# Fitting a nanobody to a mixed surface on an SRPBCC domain

A patch where aromatic rings, prolines and small hydrophobic residues lie among charged and polar groups poses a chemical problem: how can a binder cover the greasy parts without crowding them or burying a polar group that has no partner? Here the patch belongs to an SRPBCC domain-containing protein from Planctomycetales, and the binder is a nanobody with three binding loops, CDR1 to CDR3. All structures and binding outcomes below are computed predictions, and none comes from an experiment.

Target sequence: MKYMLLIYGNENCWTEEERQACMLESMGVCQDLEAKGKFVAASPLHSVATATSLQIRGGQKLITDGPFAETTEQLGGYYIIDVDDLDEALEIAARLPPAKKGTVEIRPVFDVARVSEVSDCDIVSSRELKFSREEVFAAIADPERLARWWGPAGFTNTFHEFDFHPGGNWRFIMHGPDGKDYENHNVFESIVRPDLISLQHVCPPQFHMTMTLTALLNGGTRIHWRQRFADAQIRNAVAKFAGDANEQNFDRLTAELQRGADGSAD

Starting nanobody: EVQLVESGGGLVQAGGSLRLSCAASGSISNFPLSRWYRQAPGKQRELVASILSDGKTNYVDSVKGRFTISRDNAENTLYLQMNSLKPEDTAVYYCWDLDTKGFGSEYWGQGTQVTVSS

Predicted starting complex, target first:
């Protein structure tokens, strides 16, 4: 598990000789940790006198000299370590010279790669759309609209249940261009307006789906679909069909968004 | 509607061989993924073997080198050749087929009993 060690101290409580000795001793700790495979990164920071702070409020930049936080102890450096638990992180922190005159704050590092990890069980598709996240989200959240665009080309839908909340059921029939009906059942998991919809496709083949909406600088949206299957063989069987199917589905979503923009709903 | 019907099970001595068949009937054929599962008494159903429409196969380690999955697309029939049978292979064997259209359907057979005596 990775931990960040945030080194806080009063810059006025150190002589230059003490700082240099502290840095040399700290380098020794880093070398020991690296030899044990527990070192990730470390760096001292220059004085807070070199800091610049930026805020954006109501579209307005506010730039000031100095640190954002006015405190009796200033951030002076950091470590990232890879250890078994917090007790081990505390033992390492106690070895650091700054712990004797200041404070070492220990925080577990959030693993961003785990959130965005793509596996061999995944099918991932994306599209950039010339509509806001709110407009795209509305086309998903409205069952009458969703029924018009859901599925690859030639499919139509009959919705039996669409409870758009976490734990809600989405039960429907897809009517194929081959004249066959395909019963579908999803259960919504997470809904975060206007950014995220996740669901579990509980009828076979089962998959977990995440739809993420990201704002583009031009006012548009990137929609990102991840379908995660139970195993790679099921994913590979579906993937022979799903790439083209997802592109067709995005074409239908685009057409639905265009109809809403034109005010042609009636 | 698709129906899957297994055959070829029975009683066999340890070291013997059996060939299971699974005939698919109805309006669908050429499944993208087909599998054999088995369920021993008091145990959960487990995957035994799988075959993709391109012919790629996979096996659970306990049957690797002894069992062979195959498919005759012209007859729409899935096979499991079981050689060097062991008492621990005793189970009800199920065939399974996947149709990926319309976000999919799976089909199960009713099962066929295989009993391996020591």
């Amino acid at each position: 598990m990775k931990y960040m060690l945030l080194i806080y101290g009063n810059e006025n409580c150190w002589t230059e000789e003490e700082r240099q000795a502290c840095m040399l001793e700290s380098m020794g700790v880093c070398q020991d940790l690296e030899a044990k495979g527990k070192f990730v990164a470390a760096s001292p920071l220059h004085s807070v006198a070199t800091a610049t702070s930026l805020q954006i409020r109501g579209g307005q930049k506010l730039i000031t000299d100095g640190p954002f936080a006015e405190t009796t102890e200033q951030l002076g450096g950091y470590y990232i370590i890879d250890v078994d638990d917090l007790d081990e992180a505390l033992e390492i922190a106690a070895r650091l010279p700054p712990a004797k005159k200041g404070t070492v704050e220990i925080r577990p590092v959030f693993d961003v790669a785990r959130v965005s990890e793509v596996s061999d069980c995944d099918i991932v598709s994306s599209r950039e759309l010339k509509f806001s996240r709110e407009e795209v989200f509305a086309a998903i959240a409205d069952p009458e609209r969703l029924a018009r665009w859901w599925g690859p080309a030639g499919f139509t839908n009959t919705f039996h249940e669409f409870d758009f909340h976490p734990g809600g059921n989405w039960r429907f029939i897809m009517h194929g261009p081959d004249g066959k009906d395909y019963e579908n059942h999803n259960v919504f998991e997470s809904i975060v307006r206007p950014d995220l919809i996740s669901l579990q496709h509980v009828c076979p083949p089962q998959f977990h789906m995440t739809m993420t909406l990201t704002a583009l600088l031009n006012g548009g949206t990137r929609i990102h679909w991840r379908q995660r299957f139970a195993d790679a063989q099921i994913r590979n069987a579906v993937a022979k069909f799903a790439g083209d199917a997802n592109e067709q589905n995005f074409d239908r979503l685009t057409a639905e968004l265009q109809r809403g923009a034109d005010g042609s709903a009636d | 509607e698709v129906q899957l019907v297994e055959s070829g099970g029975g009683l066999v001595q340890a070291g013997g061989s059996l060939r299971l068949s699974c005939a698919a009937s109805g309006s669908i054929s050429n499944f993208p993924l087909s599998r054999w599962y088995r369920q021993a008494p008091g145990k959960q159903r487990e995957l035994v073997a799988s075959i993709l429409s391109d012919g790629k196969t996979n096996y659970v380690d306990s049957v690797k080198g002894r069992f062979t999955i195959s498919r005759d697309n012209a007859e729409n029939t899935l096979y499991l050749q079981m050689n060097s049978l062991k008492p621990e292979d005793t189970a009800v064997y199920y065939c399974w087929d996947l149709d990926t259209k319309g976000f999919g359907s799976e089909y199960w057979g009713q099962g066929t009993q295989v009993t391996v005596s020591s």

Numbering is sequential along each chain rather than by an antibody scheme. Residues numbered up to 118 here are the nanobody's, and higher numbers are the target's. Each variant is made from and compared with the current lead, the best design so far, initially the starting nanobody.

## CDR3 and the target's proline pair

What does Ser105Ala/Glu106Ile do in CDR3? Predicted affinity falls sharply. In the starting design, Ser105 grazes the target's Tyr182, Pro204 and Pro205, while Glu106 rests on Pro204. The variant has no reliable docked position, so there are no new contacts to explain the loss.

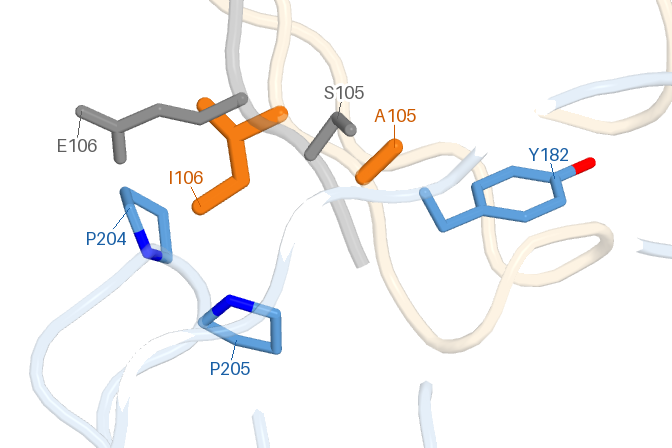
Ser105Ala/Glu106Ile near Tyr182, Pro204 and Pro205, with old side chains in gray, new ones in orange and target residues in blue. Throughout, dashed lines are the polar contacts of just the one model drawn; only those that persist from model to model count as bonds in the text.

How does Leu98Tyr/Glu106Ile fare? Predicted binding is again greatly reduced. Leu98 originally lies against Pro205, but this variant cannot be placed with confidence either. The shared Ile106 is a suspect, perhaps too bulky beside the prolines, although it is never tested alone.

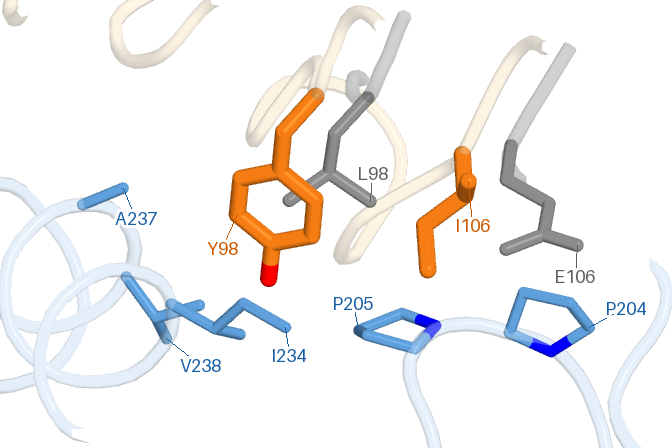
Leu98Tyr/Glu106Ile with the target's Pro204, Pro205, Ile234 and Val238.

## CDR2 and its neighbours along the target helix

What follows from Ser50Leu/Ser53Asn in CDR2? The modelled interface deteriorates badly. The two serines hydrogen-bond to the target's Gln233 and Lys240, respectively. Leucine cannot make such a bond with its side chain, and asparagine has a different reach. Either could matter, but no dependable pose emerges to show which.

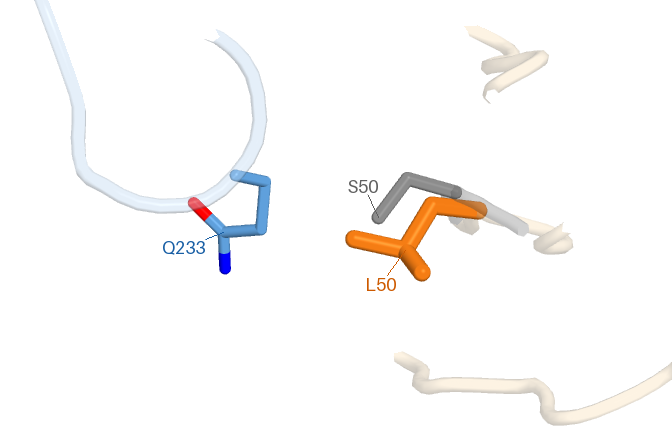
Ser50Leu beside the target's Gln233.

And Ser53Ala/Gly104Glu, spanning CDR2 and CDR3? This pair is predicted to weaken binding greatly. Alanine removes the hydroxyl that bonds to Lys240, while glutamate puts a charge where glycine only brushes Pro204 and Pro205. That charge may suit the nonpolar rings poorly, though the variant's placement is too uncertain to tell.

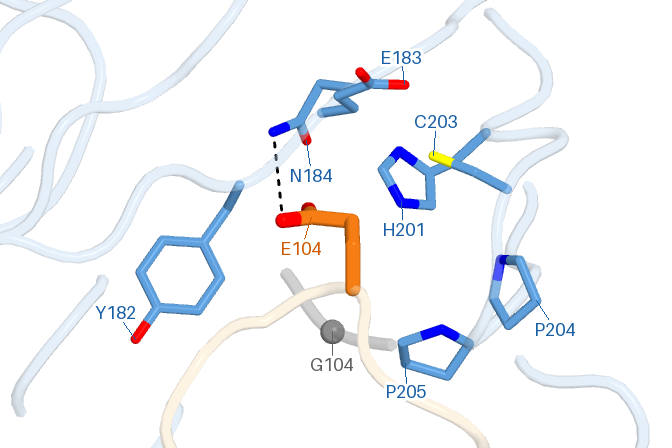
Gly104Glu among target residues including Tyr182, His201, Pro204 and Pro205.

What about Leu33Phe/Asp54Asn, in CDR1 and CDR2? Predicted affinity drops steeply, again without a trustworthy pose. Leu33 sits against Gln233 and Ile234 on the helix, where a rigid ring might not fit. Asp54 only skims Lys240, but neutralizing it could remove some attraction. The starting design remains the current lead.

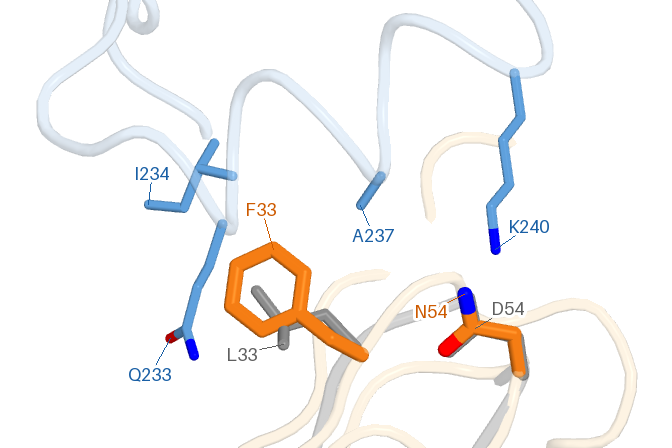
Leu33Phe/Asp54Asn laid onto the earlier design's pose, near Gln233, Ile234, Ala237 and Lys240.

## CDR3 between the strands and the helix

What happens with Ser105Phe/Glu106Ala? Predicted binding is greatly improved, and this variant becomes the current lead. Where serine made only glancing contact, Phe105 packs against Phe155, Met174 and Tyr182, a hydrophobic cluster well suited to a ring. Ala106 touches both prolines and forms a backbone-to-backbone hydrogen bond with Pro204.

The nanobody also shifts. Its Asn58 gains a hydrogen bond to Gln233 and Leu98 reaches Ala237 and Val238, while the bond from Ser53 to Lys240 is lost. Added packing and a closer backbone approach plausibly both help, but their shares cannot be separated.

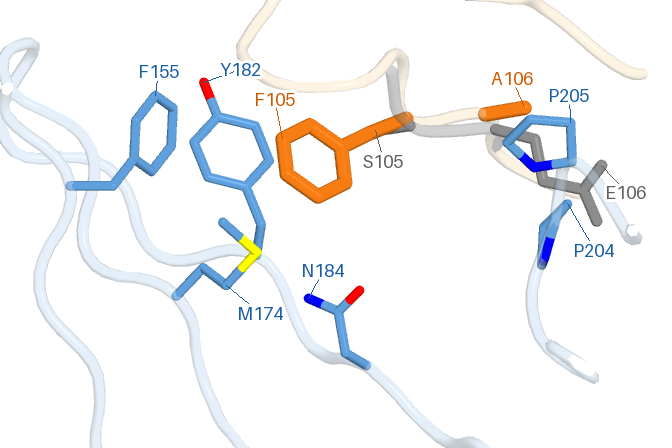
Ser105Phe/Glu106Ala near Phe155, Met174, Tyr182, Pro204 and Pro205, with the old binder laid onto the new pose.

What comes of Thr100Met/Phe105Trp? The modelled interface deteriorates. Met100 meets Phe241, just as threonine does, so its length adds no partner. Trp105 keeps Tyr182 but exchanges Phe155 and Met174 for Glu183 and Cys203, and Phe103 loses Asn249. The larger ring may sit less comfortably here.

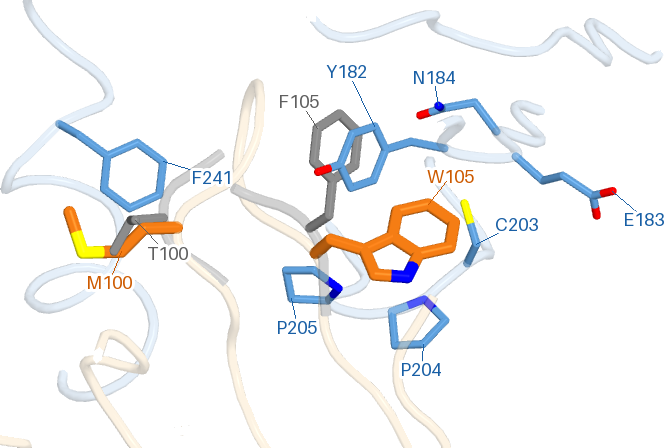
Thr100Met/Phe105Trp with Tyr182, Glu183, Cys203 and Phe241.

How does Thr100Leu/Phe103Val compare? Predicted affinity falls. Leu100 adds Val238 to its Phe241 contact. Phe103, however, spans Trp150, Gly151, Pro152, Met174, Ala245 and Asn249, whereas valine reaches only Phe155, Met174 and Tyr182. The nanobody's Lys101 also leaves Tyr182 and approaches the like-charged Lys180. Reduced coverage and repulsion may outweigh the leucine's gain.

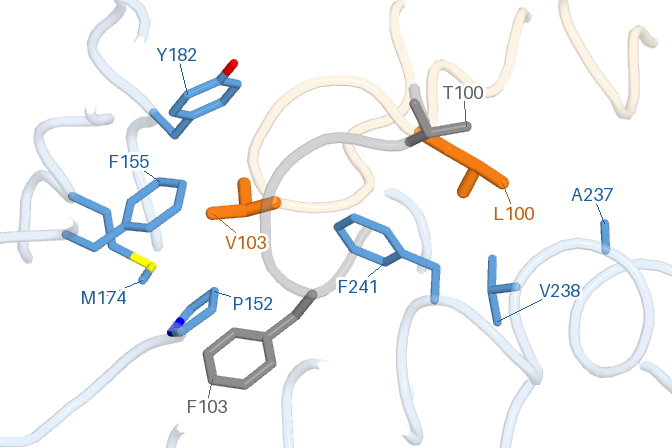
Thr100Leu/Phe103Val near Phe155, Met174, Tyr182, Val238 and Phe241.

Where does Thr100Ile/Ala106Val lead? It is predicted to weaken binding severely. Ile100 keeps the Phe241 contact and Val106 still touches both prolines, but the backbone hydrogen bond to Pro204 disappears. Leu98 also loses Ala237 and Val238. Together with the isoleucine variants at 106, this suggests that a side chain branching next to the backbone hinders close approach there.

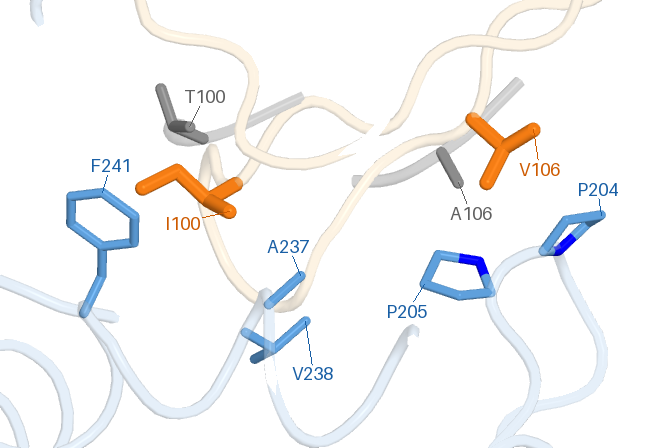
Thr100Ile/Ala106Val with Pro204, Pro205, Val238 and Phe241.

What is the effect of Asp99Ser/Gly102Leu? Predicted binding is reduced. Position 99 barely reaches Phe241 with either side chain. Leu102 turns glycine's faint contacts into packing on Phe155 and Tyr182, but neighbouring Phe103 loses Trp150, Met174 and Asn249. Leucine may be gaining its place at the ring's expense.

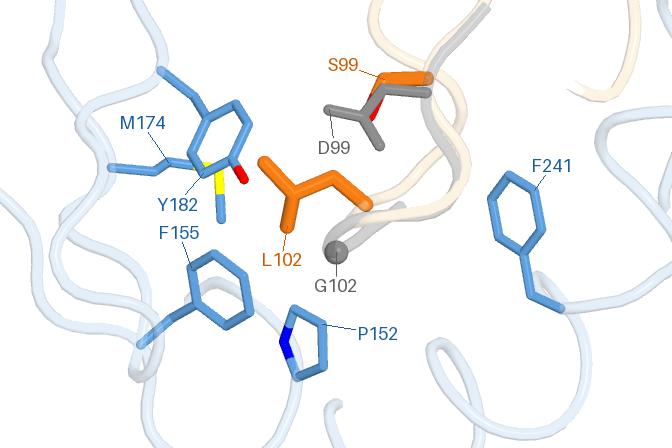
Asp99Ser/Gly102Leu near Phe155, Met174, Tyr182 and Phe241.

## Around Gln233 and the CDR3 tip

What does Ser50Phe/Tyr107Asn bring, in CDR2 and late CDR3? Predicted affinity declines. Phe50 lies against Gln233 in place of serine's hydrogen bond, and the nanobody's Arg35 and Asn58 lose their bonds to that glutamine too. Asn107 gives up tyrosine's light touch on Tyr182 and Pro204. As with leucine at 50, the result is consistent with Gln233 preferring polar partners.

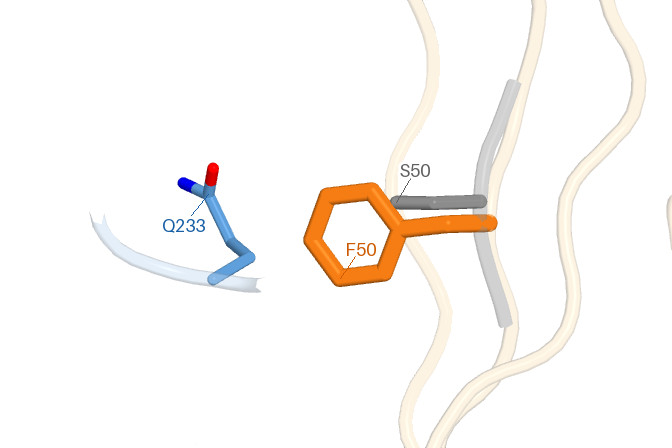
Ser50Phe beside the target's Gln233.

How do the two loops respond to Leu52Thr/Gly102Ala? The modelled interface improves, making this the current lead. Position 52 only grazes Gln233 before and after. Ala102 packs on Phe155, Met174 and Tyr182, where glycine offered little, and Phe105 gains Glu183. A methyl group seems to fill this space without displacing Phe103 as leucine appears to, although Thr52 may also contribute.

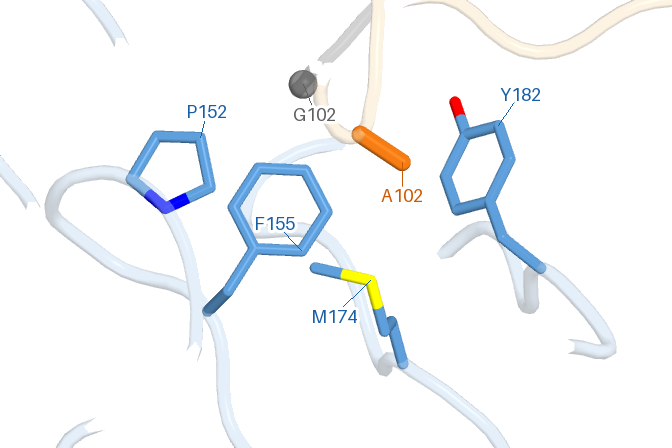
Gly102Ala with Pro152, Phe155, Met174 and Tyr182.

What about Thr100Val/Gly104Ala? The pair is predicted to strengthen binding and is carried forward as the current lead. Valine replaces threonine's hydroxyl with a methyl and touches Val238 as well as Phe241. Ala104 packs on Pro205, Phe229 and Val238, where glycine had only faint contact with Pro205 and Phe241.

Phe103 leaves Trp150 and now sits among Phe207, Gln227, Phe229, Val238 and Ala242. In CDR1, Pro32 gains Ala237 and Phe241, although Leu98 loses Ala237 and Lys101 loses Tyr182. Small nonpolar additions probably tighten the overall fit, but neither mutation can be credited alone.

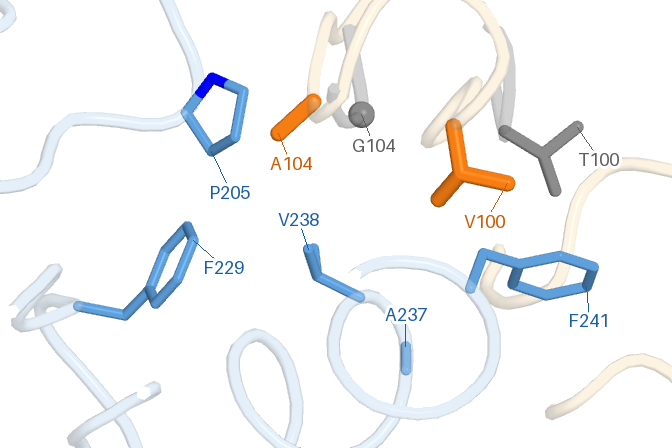
Thr100Val/Gly104Ala near Pro205, Phe229, Val238 and Phe241.

## Asp231 and the aromatic surfaces

What results from Arg35Leu/Phe105Leu, in CDR1 and CDR3? Predicted affinity plunges, and no credible pose is found. Arg35 forms a salt bridge with Asp231, hydrogen-bonds to Gln233 and touches Ile234; leucine can supply neither polar interaction. The second leucine removes the ring lying on Tyr182 and Glu183. Either loss could be responsible.

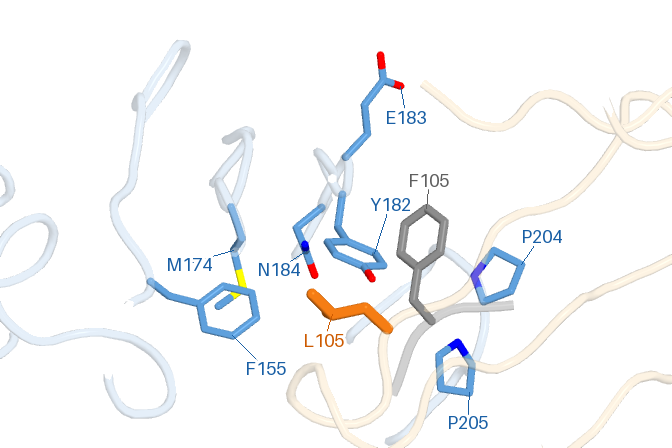
Phe105Leu among target residues including Tyr182, Glu183, Pro204 and Pro205.

How does Phe103Tyr/Phe105Gln behave? Predicted binding is reduced. The pose shifts, and Tyr103 leaves the pocket around Phe207 and Phe229 for Phe155, Met174 and Tyr182, hydrogen-bonding to Asn184. Gln105 retains only Tyr182, Val100 loses Val238, and Ala102 loses Phe155. The new bond apparently does not repay the lost packing.

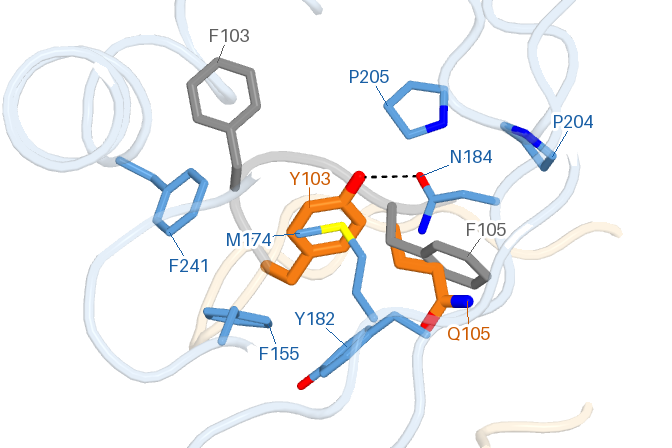
Phe103Tyr/Phe105Gln near Phe155, Met174, Tyr182 and Asn184, with the old binder laid onto the new pose.

And Ala102Gly/Phe103Tyr? The modelled interface deteriorates. Tyr103 again bonds to Asn184 and occupies the cluster of Phe155, Met174 and Tyr182 that Ala102 covers in the current lead. Gly102 makes only marginal contacts, and Ala104 loses Pro205 and Phe229. The tyrosine hydroxyl may be drawing the ring out of its mostly nonpolar pocket.

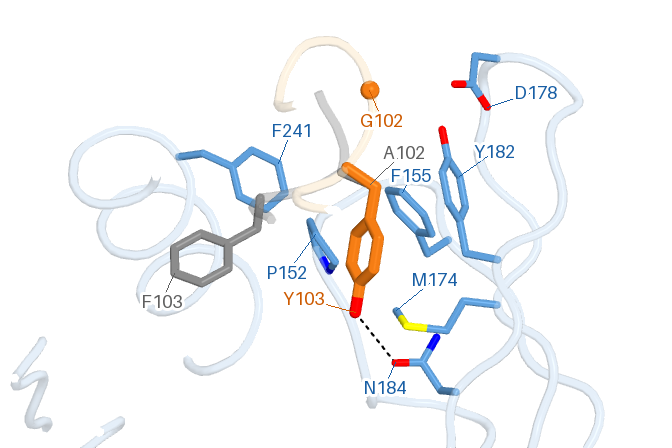
Ala102Gly/Phe103Tyr near Phe155, Met174, Tyr182 and Asn184, with the old binder laid onto the new pose.

What does Phe103Tyr/Ala104Phe do? Predicted affinity falls. Phe104 keeps alanine's partners and extends to Phe207 and Ala242, taking over much of Phe103's pocket. Tyr103 moves to Gly151, Pro152, Met174 and Ala245 and hydrogen-bonds to Asn246 and Asn249, while Ala102 loses Phe155 and Met174. Filling the pocket from 104 seems to cost packing elsewhere in the loop.

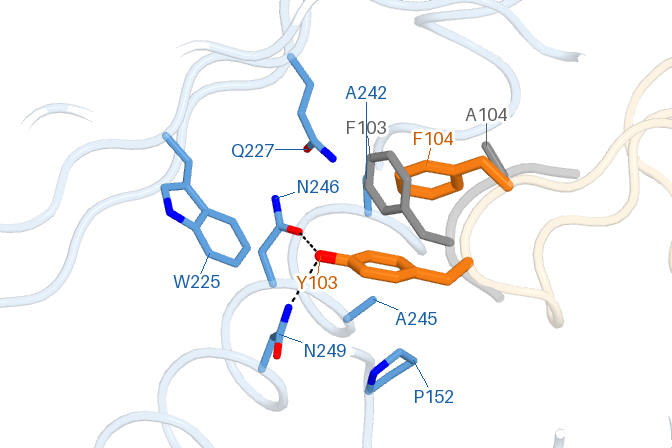
Phe103Tyr/Ala104Phe with Pro152, Gln227, Ala242, Ala245, Asn246 and Asn249.

## What this target wants from a binder

The best design overall carries Leu52Thr/Thr100Val/Gly102Ala/Gly104Ala/Ser105Phe/Glu106Ala. Its modelled interface is confident, and its predicted binding is much stronger than that of the start.

Final nanobody: EVQLVESGGGLVQAGGSLRLSCAASGSISNFPLSRWYRQAPGKQRELVASITSDGKTNYVDSVKGRFTISRDNAENTLYLQMNSLKPEDTAVYYCWDLDVKAFAFAYWGQGTQVTVSS

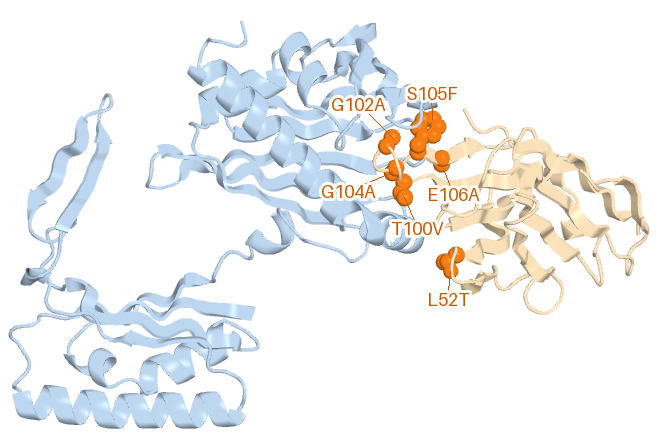
The whole final complex, with the target in pale blue, the binder in pale orange and side chains that differ from the start as orange spheres.

The predictions favor a CDR3 that alternates small side chains with aromatic ones. Phe103 fills the pocket by Phe207 and Phe229, and Phe105 lies on Tyr182. Around them, Ala102 covers Phe155 and Met174, Ala104 fits against Pro205, Phe229 and Val238, and Ala106 accompanies a backbone hydrogen bond to Pro204. Leu98 and Val100 add nonpolar contact with Val238.

Along the helix, they favor keeping Pro32 and Leu33 for packing, Arg35 to pair with Asp231, and both Arg35 and Ser50 to hydrogen-bond to Gln233.

Because every variant changes two residues, the cautions for individual positions are inferences. The predictions argue against valine or isoleucine at 106, side chains longer than valine at 100, bulk at 102, bulk or charge at 104, replacing either phenylalanine, and hydrophobic substitutes at 35 or 50. Overall, they favor modest nonpolar additions that leave the neighbouring rings well packed and the polar anchors intact.